Design review of a nanobody against glutathione peroxidase

The target is glutathione peroxidase: MSSDVPESFYDLKPLDKKSQQFDFHQLEGKVVLVVNVASKCGFTPQYKGLEELYKTYHDQGLEILGFPCNQFGRQEPGTDEEIASFCTLNYGVTFPVLKKIDVNGDHADPVYKFLKSKKAGILGFRGIKWNFEKFIIDKQGNVFQRYSSMSTPETLDADIAKLLA

The starting nanobody, numbered sequentially along its chain rather than by an antibody scheme: QVQLVESGGGLVQAGGSLRLSCAASGFTSSIVAMAWFRRAPGKEREFVAAIVNARDNTFYTDSVKGRFTISRDHAKNTVSLQMNSLRPEDTAVYYCAAEALVKTTGKTKRYWGQGTRVTVSA

Predicted starting complex, target first:
């Protein structure tokens, strides 16, 4: 079980919404923002701020990856297709939204096992505590910073710009 | 000015109950979590219980599950810890902690109260 967490961020290969591997080697040299998301959460308006970051910085080397997760109040019950339609229709999301996963527990996706092992959250907890927690990964694959659900995407702008420079 | 003020500590016999309270004031941005930590004589400070986000999700260290209950009053900006079935090993100074957003960076900062002493006698 613990051996399924690779040493490098770039060795991770989560599934996309069509259950095909999204190989993180394609992210080398990019700044990456990873967020666990839900359609029925009070923080769902954060999709707009995430899309604005994407539009601003994607051509400069930012990638954003949304991971739908149903572990917090069952706020992401839909199929991968329904989730993708919600994101596009309601918020105009253009960054990748990948396959729905678990982020906590024994069956947590290796991406989140990796991220949690590298950065503690609020009060020193490693577990994901709610929807819309954010991780920024630098151009070398190191986890730079973790942000709580209450940190709006706009407040990440300065760190993203710094890491892209 | 940020302050966390604990109350409710004291001396109690094993099997008894105490309720700790912590009032938060002076915060200019959102408090994302409130928690109780404790420090027993000769030991490092350890996590006891937390309440997180507007949904008030709660977390407990294993040794207090089923005995302690954390709760929050959003209107009064207070957090409480109801401690039932107290044991001598619960003897410690209990500290209130709060983690709040730093408005300009979206990062968080942790603040601590002065502590309140709980002594559980056999």
């Amino acid at each position: 079980m613990s051996s399924d967490v690779p040493e490098s961020f770039y060795d991770l290969k989560p599934l996309d919404k069509k259950s095909q591997q999204f190989d993180f080697h394609q992210l080398e040299g990019k700044v990456v923002l990873v967020v666990n998301v839900a359609s029925k959460c009070g923080f769902t308006p954060q999709y707009k701020g995430l899309e604005e970051l994407y539009k601003t910085y994607h051509d400069q080397g930012l990638e954003i990856l949304g991971f739908p997760c149903n572990q917090f109040g069952r706020q992401e019950p839909g199929t991968d297709e329904e989730i993708a339609s919600f994101c596009t229709l309601n918020y105009g999301v253009t960054f990748p939204v990948l396959k729905k996963i678990d982020v906590n527990g024994d069956h947590a996706d290796p991406v989140y096992k990796f991220l949690k092992s590298k950065k503690a959250g609020i009060l020193g907890f490693r577990g994901i505590k709610w929807n819309f927690e954010k991780f920024i990964i630098d151009k070398q694959g190191n986890v730079f910073q973790r942000y709580s659900s209450m940190s709006t995407p706009e407040t990440l702008d300065a760190d993203i710009a710094k890491l892209l420079a | 000015q940020v302050q966390l003020v604990e109350s409710g500590g004291g001396l109690v016999q094993a099997g008894g109950s105490l309720r700790l309270s912590c009032a938060a004031s002076g915060f200019t941005s959102s408090i994302v979590a409130m928690a109780w930590f404790r420090r027993a004589p000769g030991k490092e400070r350890e996590f006891v219980a937390a309440i997180v986000n507007a949904r008030d999700n709660t977390f407990y260290t294993d040794s207090v599950k089923g005995r302690f209950t954390i709760s929050r009053d959003h209107a009064k900006n207070t957090v409480s810890l109801q401690m039932n079935s107290l044991r001598p090993e619960d003897t410690a100074v209990y500290y209130c902690a709060a983690e709040a957003l730093v408005k300009t960076t979206g990062k968080t900062k942790r603040y601590w109260g002065q502590g309140t002493r709980v002594t559980v006698s056999a």

All structures and outcomes here are computed rather than measured, with each effect drawn from a comparison of predicted interfaces.

The first design changes R to K at position 55 in CDR2 and T to V at position 105 in CDR3. R55 rests against target W130, while T105 grazes target Y147 and T155. With these mutations, the binder is predicted to bind far less tightly, so the start remains the working design. No reliable complex emerges, leaving no new contacts to explain why such modest changes cost so much.

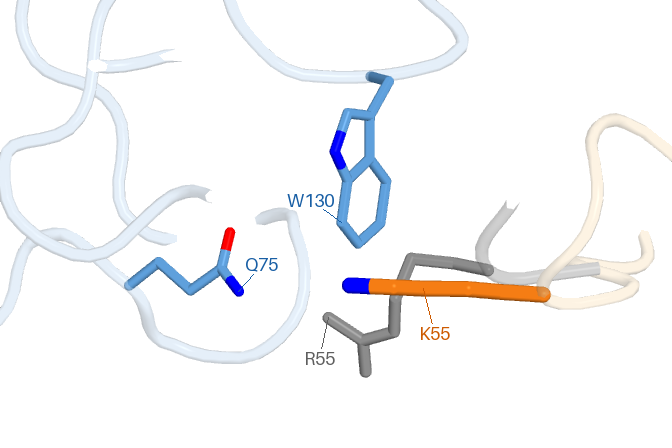
R to K at position 55, with the old side chain in gray, the new one in orange and target Q75 and W130 in blue. Dashes in these pictures mark polar contacts in a single prediction; a bond that most other predictions lack is treated as absent in the text.

The next design changes A to G at position 50 in CDR2 and R to P at position 110 in CDR3. A50 touches target F125, and R110 lies against target L123 and hydrogen bonds to its backbone. Predicted affinity declines steeply from the working design, and the binder's placement becomes uncertain. Glycine removes a packing methyl group, while proline cannot donate a hydrogen bond and constrains the loop, so either could be responsible.

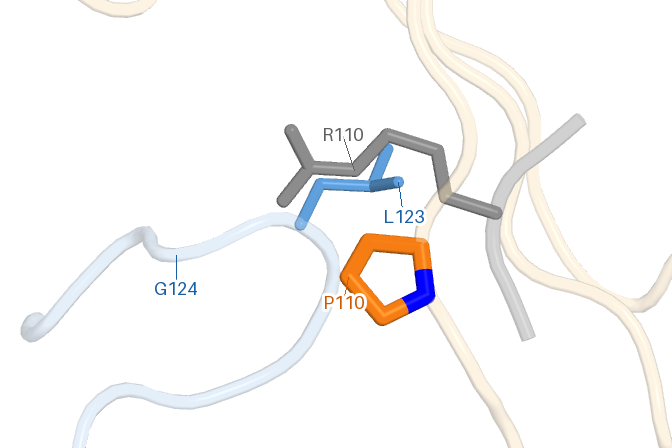
R to P at position 110, with target L123 and G124.

Another design pairs N to L at position 53 in CDR2 with R to L at position 110. N53 only brushes target W130 and M150, whereas R110 holds target L123. According to the prediction, the pair makes the binder much worse at holding the target. There is no dependable bound structure. Leucine could still pack but has no hydrogen-bonding side chain, which may matter at either site.

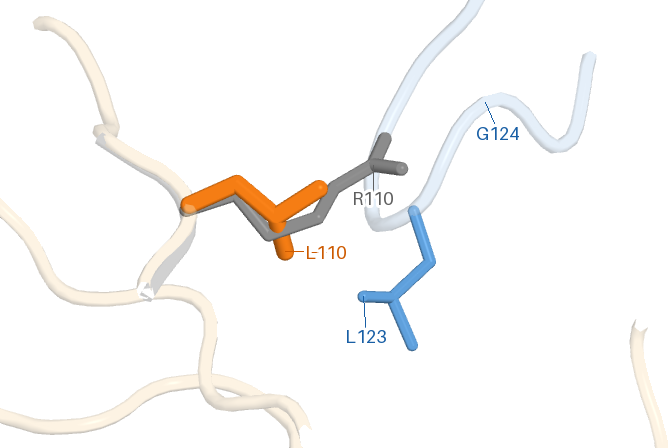
R to L at position 110, with target L123 and G124.

In CDR1, V to H at position 32 comes with M to K at position 34. V32 contacts target M150, and M34 has minimal contact with target L123. The predicted consequence is that binding worsens greatly, with no clear docking arrangement. Position 34 usually points into a nanobody's core, where a charge could disturb the fold, and histidine may fit poorly beside the target's methionine.

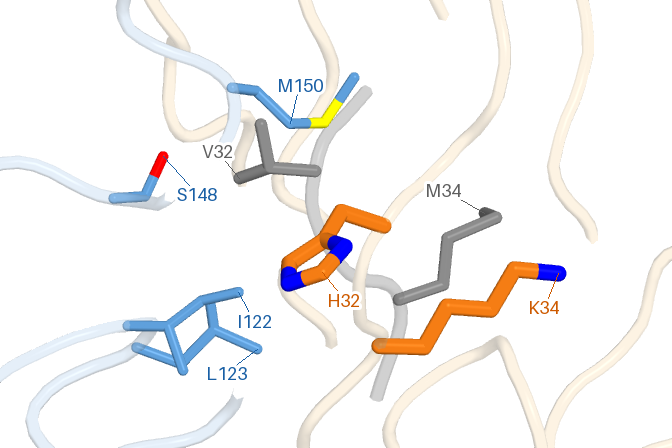
V to H at position 32 and M to K at position 34, with target I122, L123, S148 and M150.

A single mutation follows, A to S at position 35, where the CDR1 alanine sits against target L123. With serine, the binder is expected to bind far less tightly and cannot be placed with confidence. Serine adds only a hydroxyl, so a likely reason is the cost of burying a polar group against leucine.

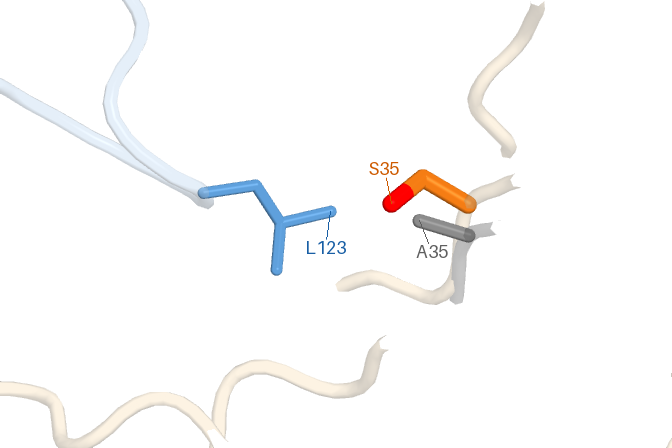
A to S at position 35, with target L123.

The next design changes F to P at position 59 in CDR2 and K to R at position 107 in CDR3. F59 lies against target K129, while K107 touches target Q145 and forms a salt bridge with target D159. Predicted affinity improves, and this becomes the working design. P59 now meets target F125, and R107 keeps the lysine's contacts while adding target Y147. Proline's compact ring may suit the aromatic neighbor, and arginine offers a broader surface with the same charge, but their contributions cannot be separated.

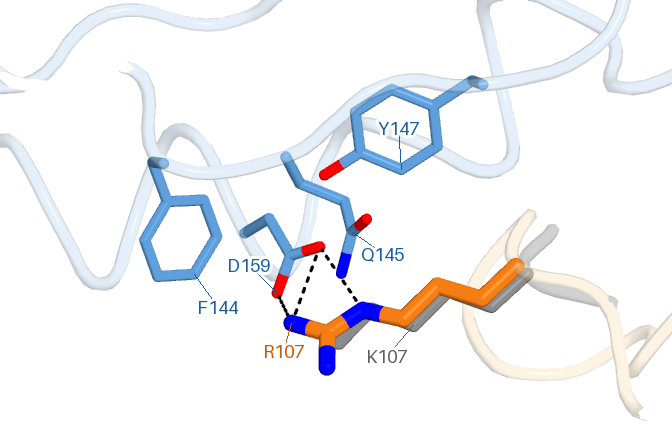
K to R at position 107, with target F144, Q145, Y147 and D159.

On that background come V to I at position 32 and R to M at position 110. Here V32 touches target I122 and M150, and R110 rests on target L123 without the earlier hydrogen bond. The prediction makes this binder much worse at holding the target and gives it no trustworthy position. Isoleucine may crowd the valine's site, or methionine may lack a charge that position 110 needs.

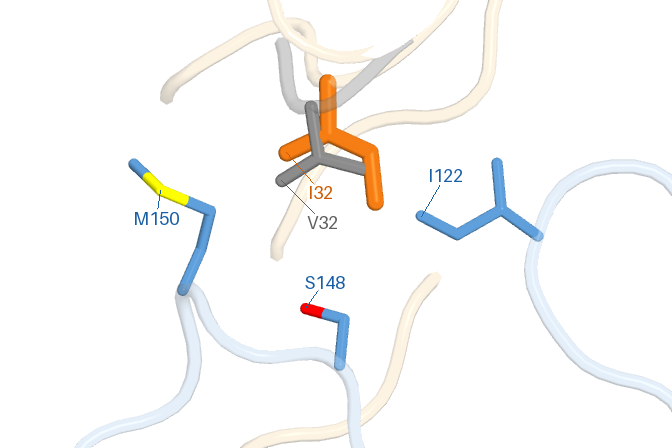
V to I at position 32, with target I122, S148 and M150.

N to S at position 53 is then combined with R to L at position 110. N53 skims target W130 and M150, and R110 contacts target L123. Modelled binding worsens sharply, and no convincing complex forms. Both designs containing L110 fare badly, which casts suspicion on the loss of arginine, although both also replace N53.

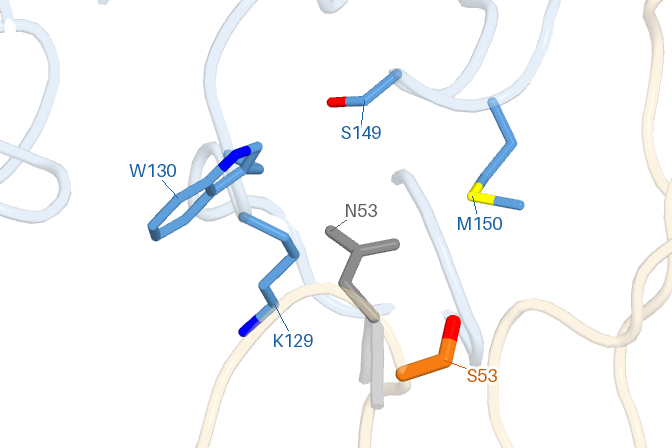
N to S at position 53, with target K129, W130, S149 and M150.

Within CDR3, A to Y at position 97 accompanies T to S at position 105. A97 has no consistent target contact, and T105 lightly touches target Y147, T155 and D159. With these mutations, the binder is predicted to bind much less tightly. S105 keeps the same faint contacts. Binder Y97 and F37 now reach target L123, and binder N53 meets target M150. However, binder A50, V52 and E99 lose their packing against target F125, I122 and L123, respectively. The bulky tyrosine may displace the hydrophobic target loop from its seat.

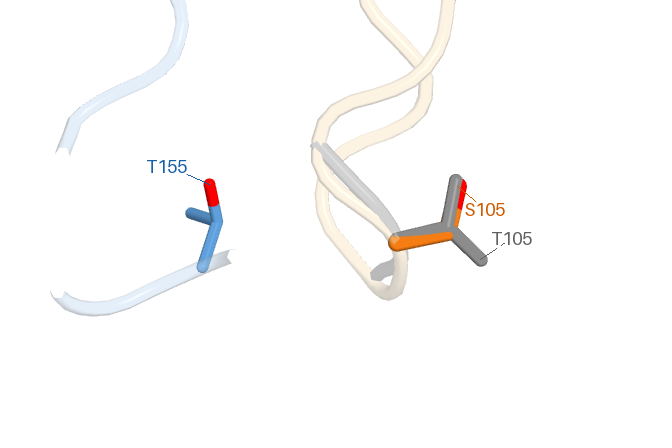
T to S at position 105, with target T155.

The next design changes only V to Y at position 32, where valine sits against target I122 and M150. Predicted affinity falls far below that of the working design, and the bound arrangement is unresolved. Tyrosine may be too large for this spot, or its hydroxyl may lack a partner.

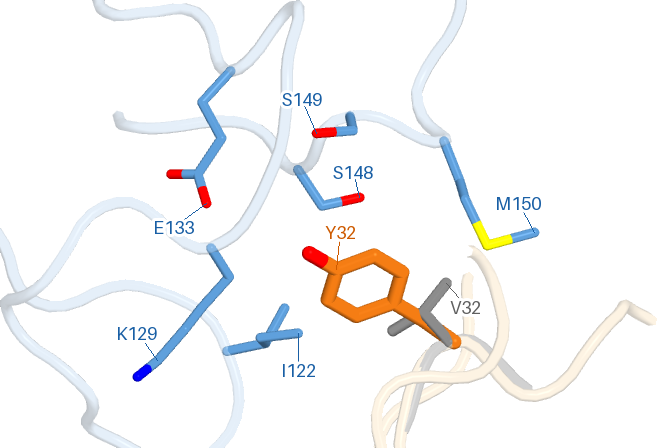
V to Y at position 32, with the variant laid onto the earlier design's pose beside target I122, K129, E133, S148, S149 and M150.

P to I at position 59 comes with G to H at position 106 in CDR3. P59 touches target F125, and the backbone of G106 hydrogen bonds to target S151. According to the prediction, the binder becomes far worse at holding the target, with no reliable placement. Proline and glycine both have unusual backbone preferences, so replacing either could reshape a contact region.

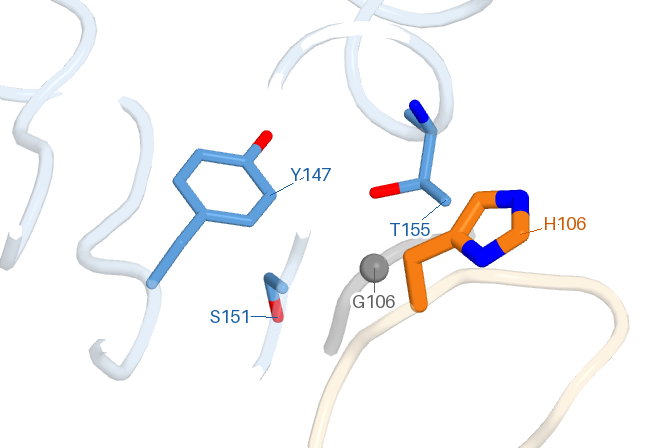
G to H at position 106, with target Y147, S151 and T155.

Next is R to G at position 55. This arginine, which rests on target W130 in the starting complex, has no stable target contact in the working design. Computed binding improves, and the mutation is carried forward. G55 itself only grazes W130, but neighboring binder A54 now settles against target F43 and W130. Removing a long, unengaged side chain probably lets CDR2 approach these aromatic residues.

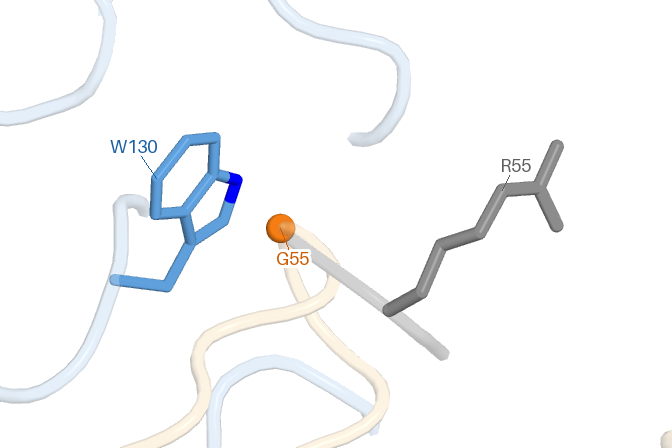
R to G at position 55 near target W130, with the old binder laid onto the new pose.

The following design changes G to L at position 55 and T to M at position 108 in CDR3. The old residues make only glancing contact, G55 with target W130 and T108 with target I122. With this pair, the binder is expected to bind far less tightly, and its position is uncertain. Leucine may undo the close approach of CDR2, though an effect of methionine cannot be excluded.

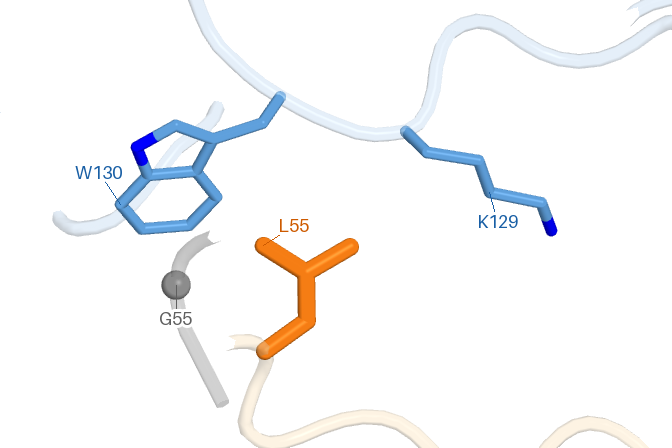
G to L at position 55, with target K129 and W130.

V to F at position 52 in CDR2 is paired with G to Q at position 106. V52 contacts target I122, and G106 makes its backbone hydrogen bond to target S151. Predicted affinity shows a large decline. F52 spreads across target I122, L123, F125 and K129, and binder R110 regains its bond to the L123 backbone. Q106 touches target T155 but lacks the S151 bond. Binder L101 and R107 lose their packing against target S151 and Y147, respectively, and binder N57 loses a hydrogen bond to the backbone of target K129. The added bulk seems to gain contact at the expense of CDR3's fit.

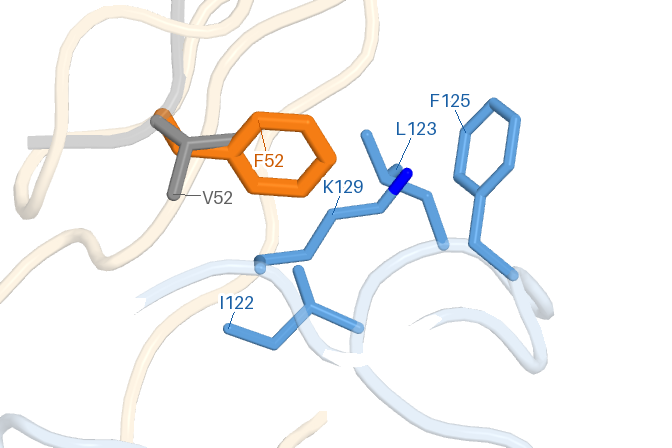
V to F at position 52, with target I122, L123, F125 and K129.

Another design changes V to I at position 52 and T to H at position 104 in CDR3. V52 rests on target I122, and T104 just reaches target T155. The prediction makes this binder better at holding the target, and it becomes the working design. I52 contacts target I122, F125 and K129, while H104 stays marginal. The gain comes although binder N57 loses its bond to target K129 and binder L101 leaves target M150. Isoleucine plausibly fills spare room without crowding, but a contribution from histidine remains possible.

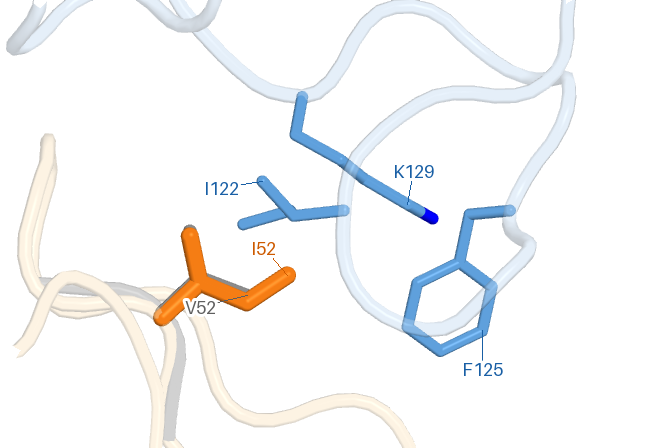
V to I at position 52, with target I122, F125 and K129.

H to T at position 104 then comes with R to I at position 110. H104 brushes target T155, and R110 lies against target L123. Modelled binding worsens greatly. T104 keeps the faint contact and binder L101 regains target M150, but I110 scarcely reaches L123. The shorter side chain at 110 is the likelier cause, in keeping with the other replacements there, although the reversal at 104 may add to it.

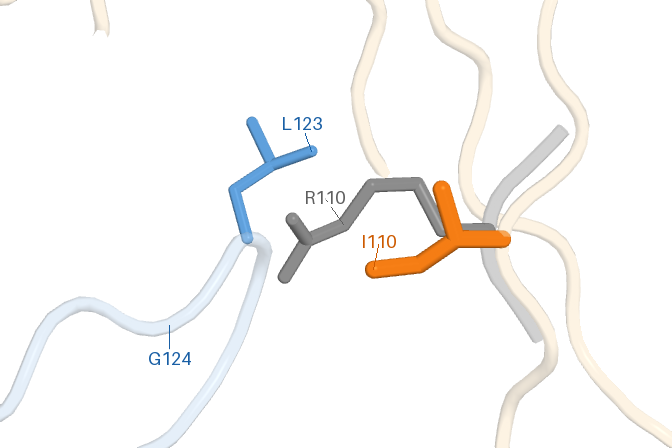
R to I at position 110, with target L123 and G124.

V to F at position 32 is combined with R to W at position 107. V32 touches target I122 and M150, while R107 contacts target Q145 and forms the salt bridge with target D159. With these mutations, the binder is predicted to bind less tightly. F32 adds target S148 and S151 to the valine's contacts, and W107 lies against target F144 and Q145 with a hydrogen bond to D159. Binder A33 gains target I122, binder A54 gains target M150, and binder N57 again bonds to the backbone of target K129. The extra contacts may fail to repay the lost charge pairing, or the ring at 32 may fit with strain.

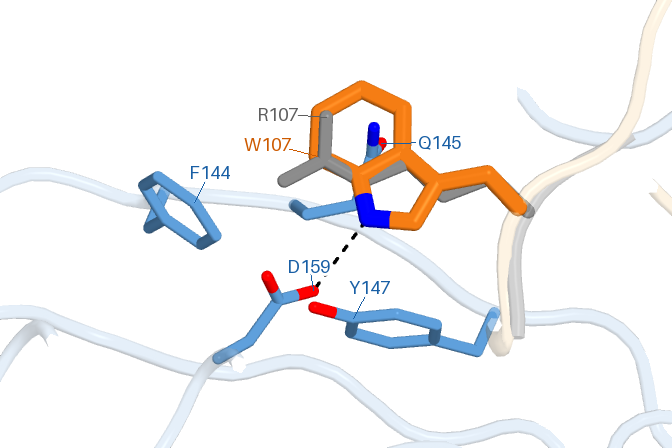
R to W at position 107, with target F144, Q145, Y147 and D159.

The best design overall carries V to I at position 52, R to G at position 55, F to P at position 59, T to H at position 104 and K to R at position 107. It is predicted to bind far better than the start, with a confidently modelled interface.

Its sequence is: QVQLVESGGGLVQAGGSLRLSCAASGFTSSIVAMAWFRRAPGKEREFVAAIINAGDNTPYTDSVKGRFTISRDHAKNTVSLQMNSLRPEDTAVYYCAAEALVKHTGRTKRYWGQGTRVTVSA

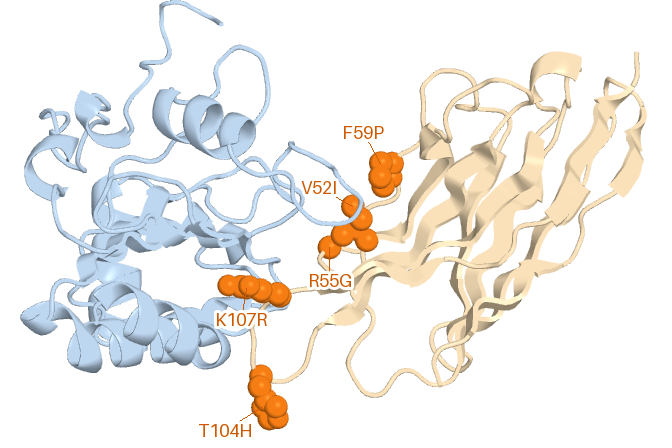
The whole final complex, with the target in pale blue, the binder in pale orange and the side chains that differ from the start as orange spheres.

The predictions favor a close, largely nonpolar fit around the target loop bearing I122, L123 and F125. On the binder, A33, A35 and R110 surround L123, and E99 packs against I122 and L123 while hydrogen bonding to the latter's backbone. Binder I52, P59 and framework F47 meet target F125, and binder V32 spans target I122 and M150. Glycine is favored at binder position 55, apparently so that A54 can reach target F43 and W130. In CDR3, the favored arrangement has L101 and the G106 backbone against target S151, and a positive side chain at 107 paired with target D159.

The predictions argue most directly against serine at binder position 35 and tyrosine at 32. On the weaker evidence of paired mutations, they also discourage other larger residues at 32, aromatic bulk at 52, 97 or 107, and replacing G106 or R110. Several designs gain contacts yet lose predicted affinity, so the favored side chains are those that fill the available space while preserving the existing packing, the backbone bond to target S151 and the salt bridge.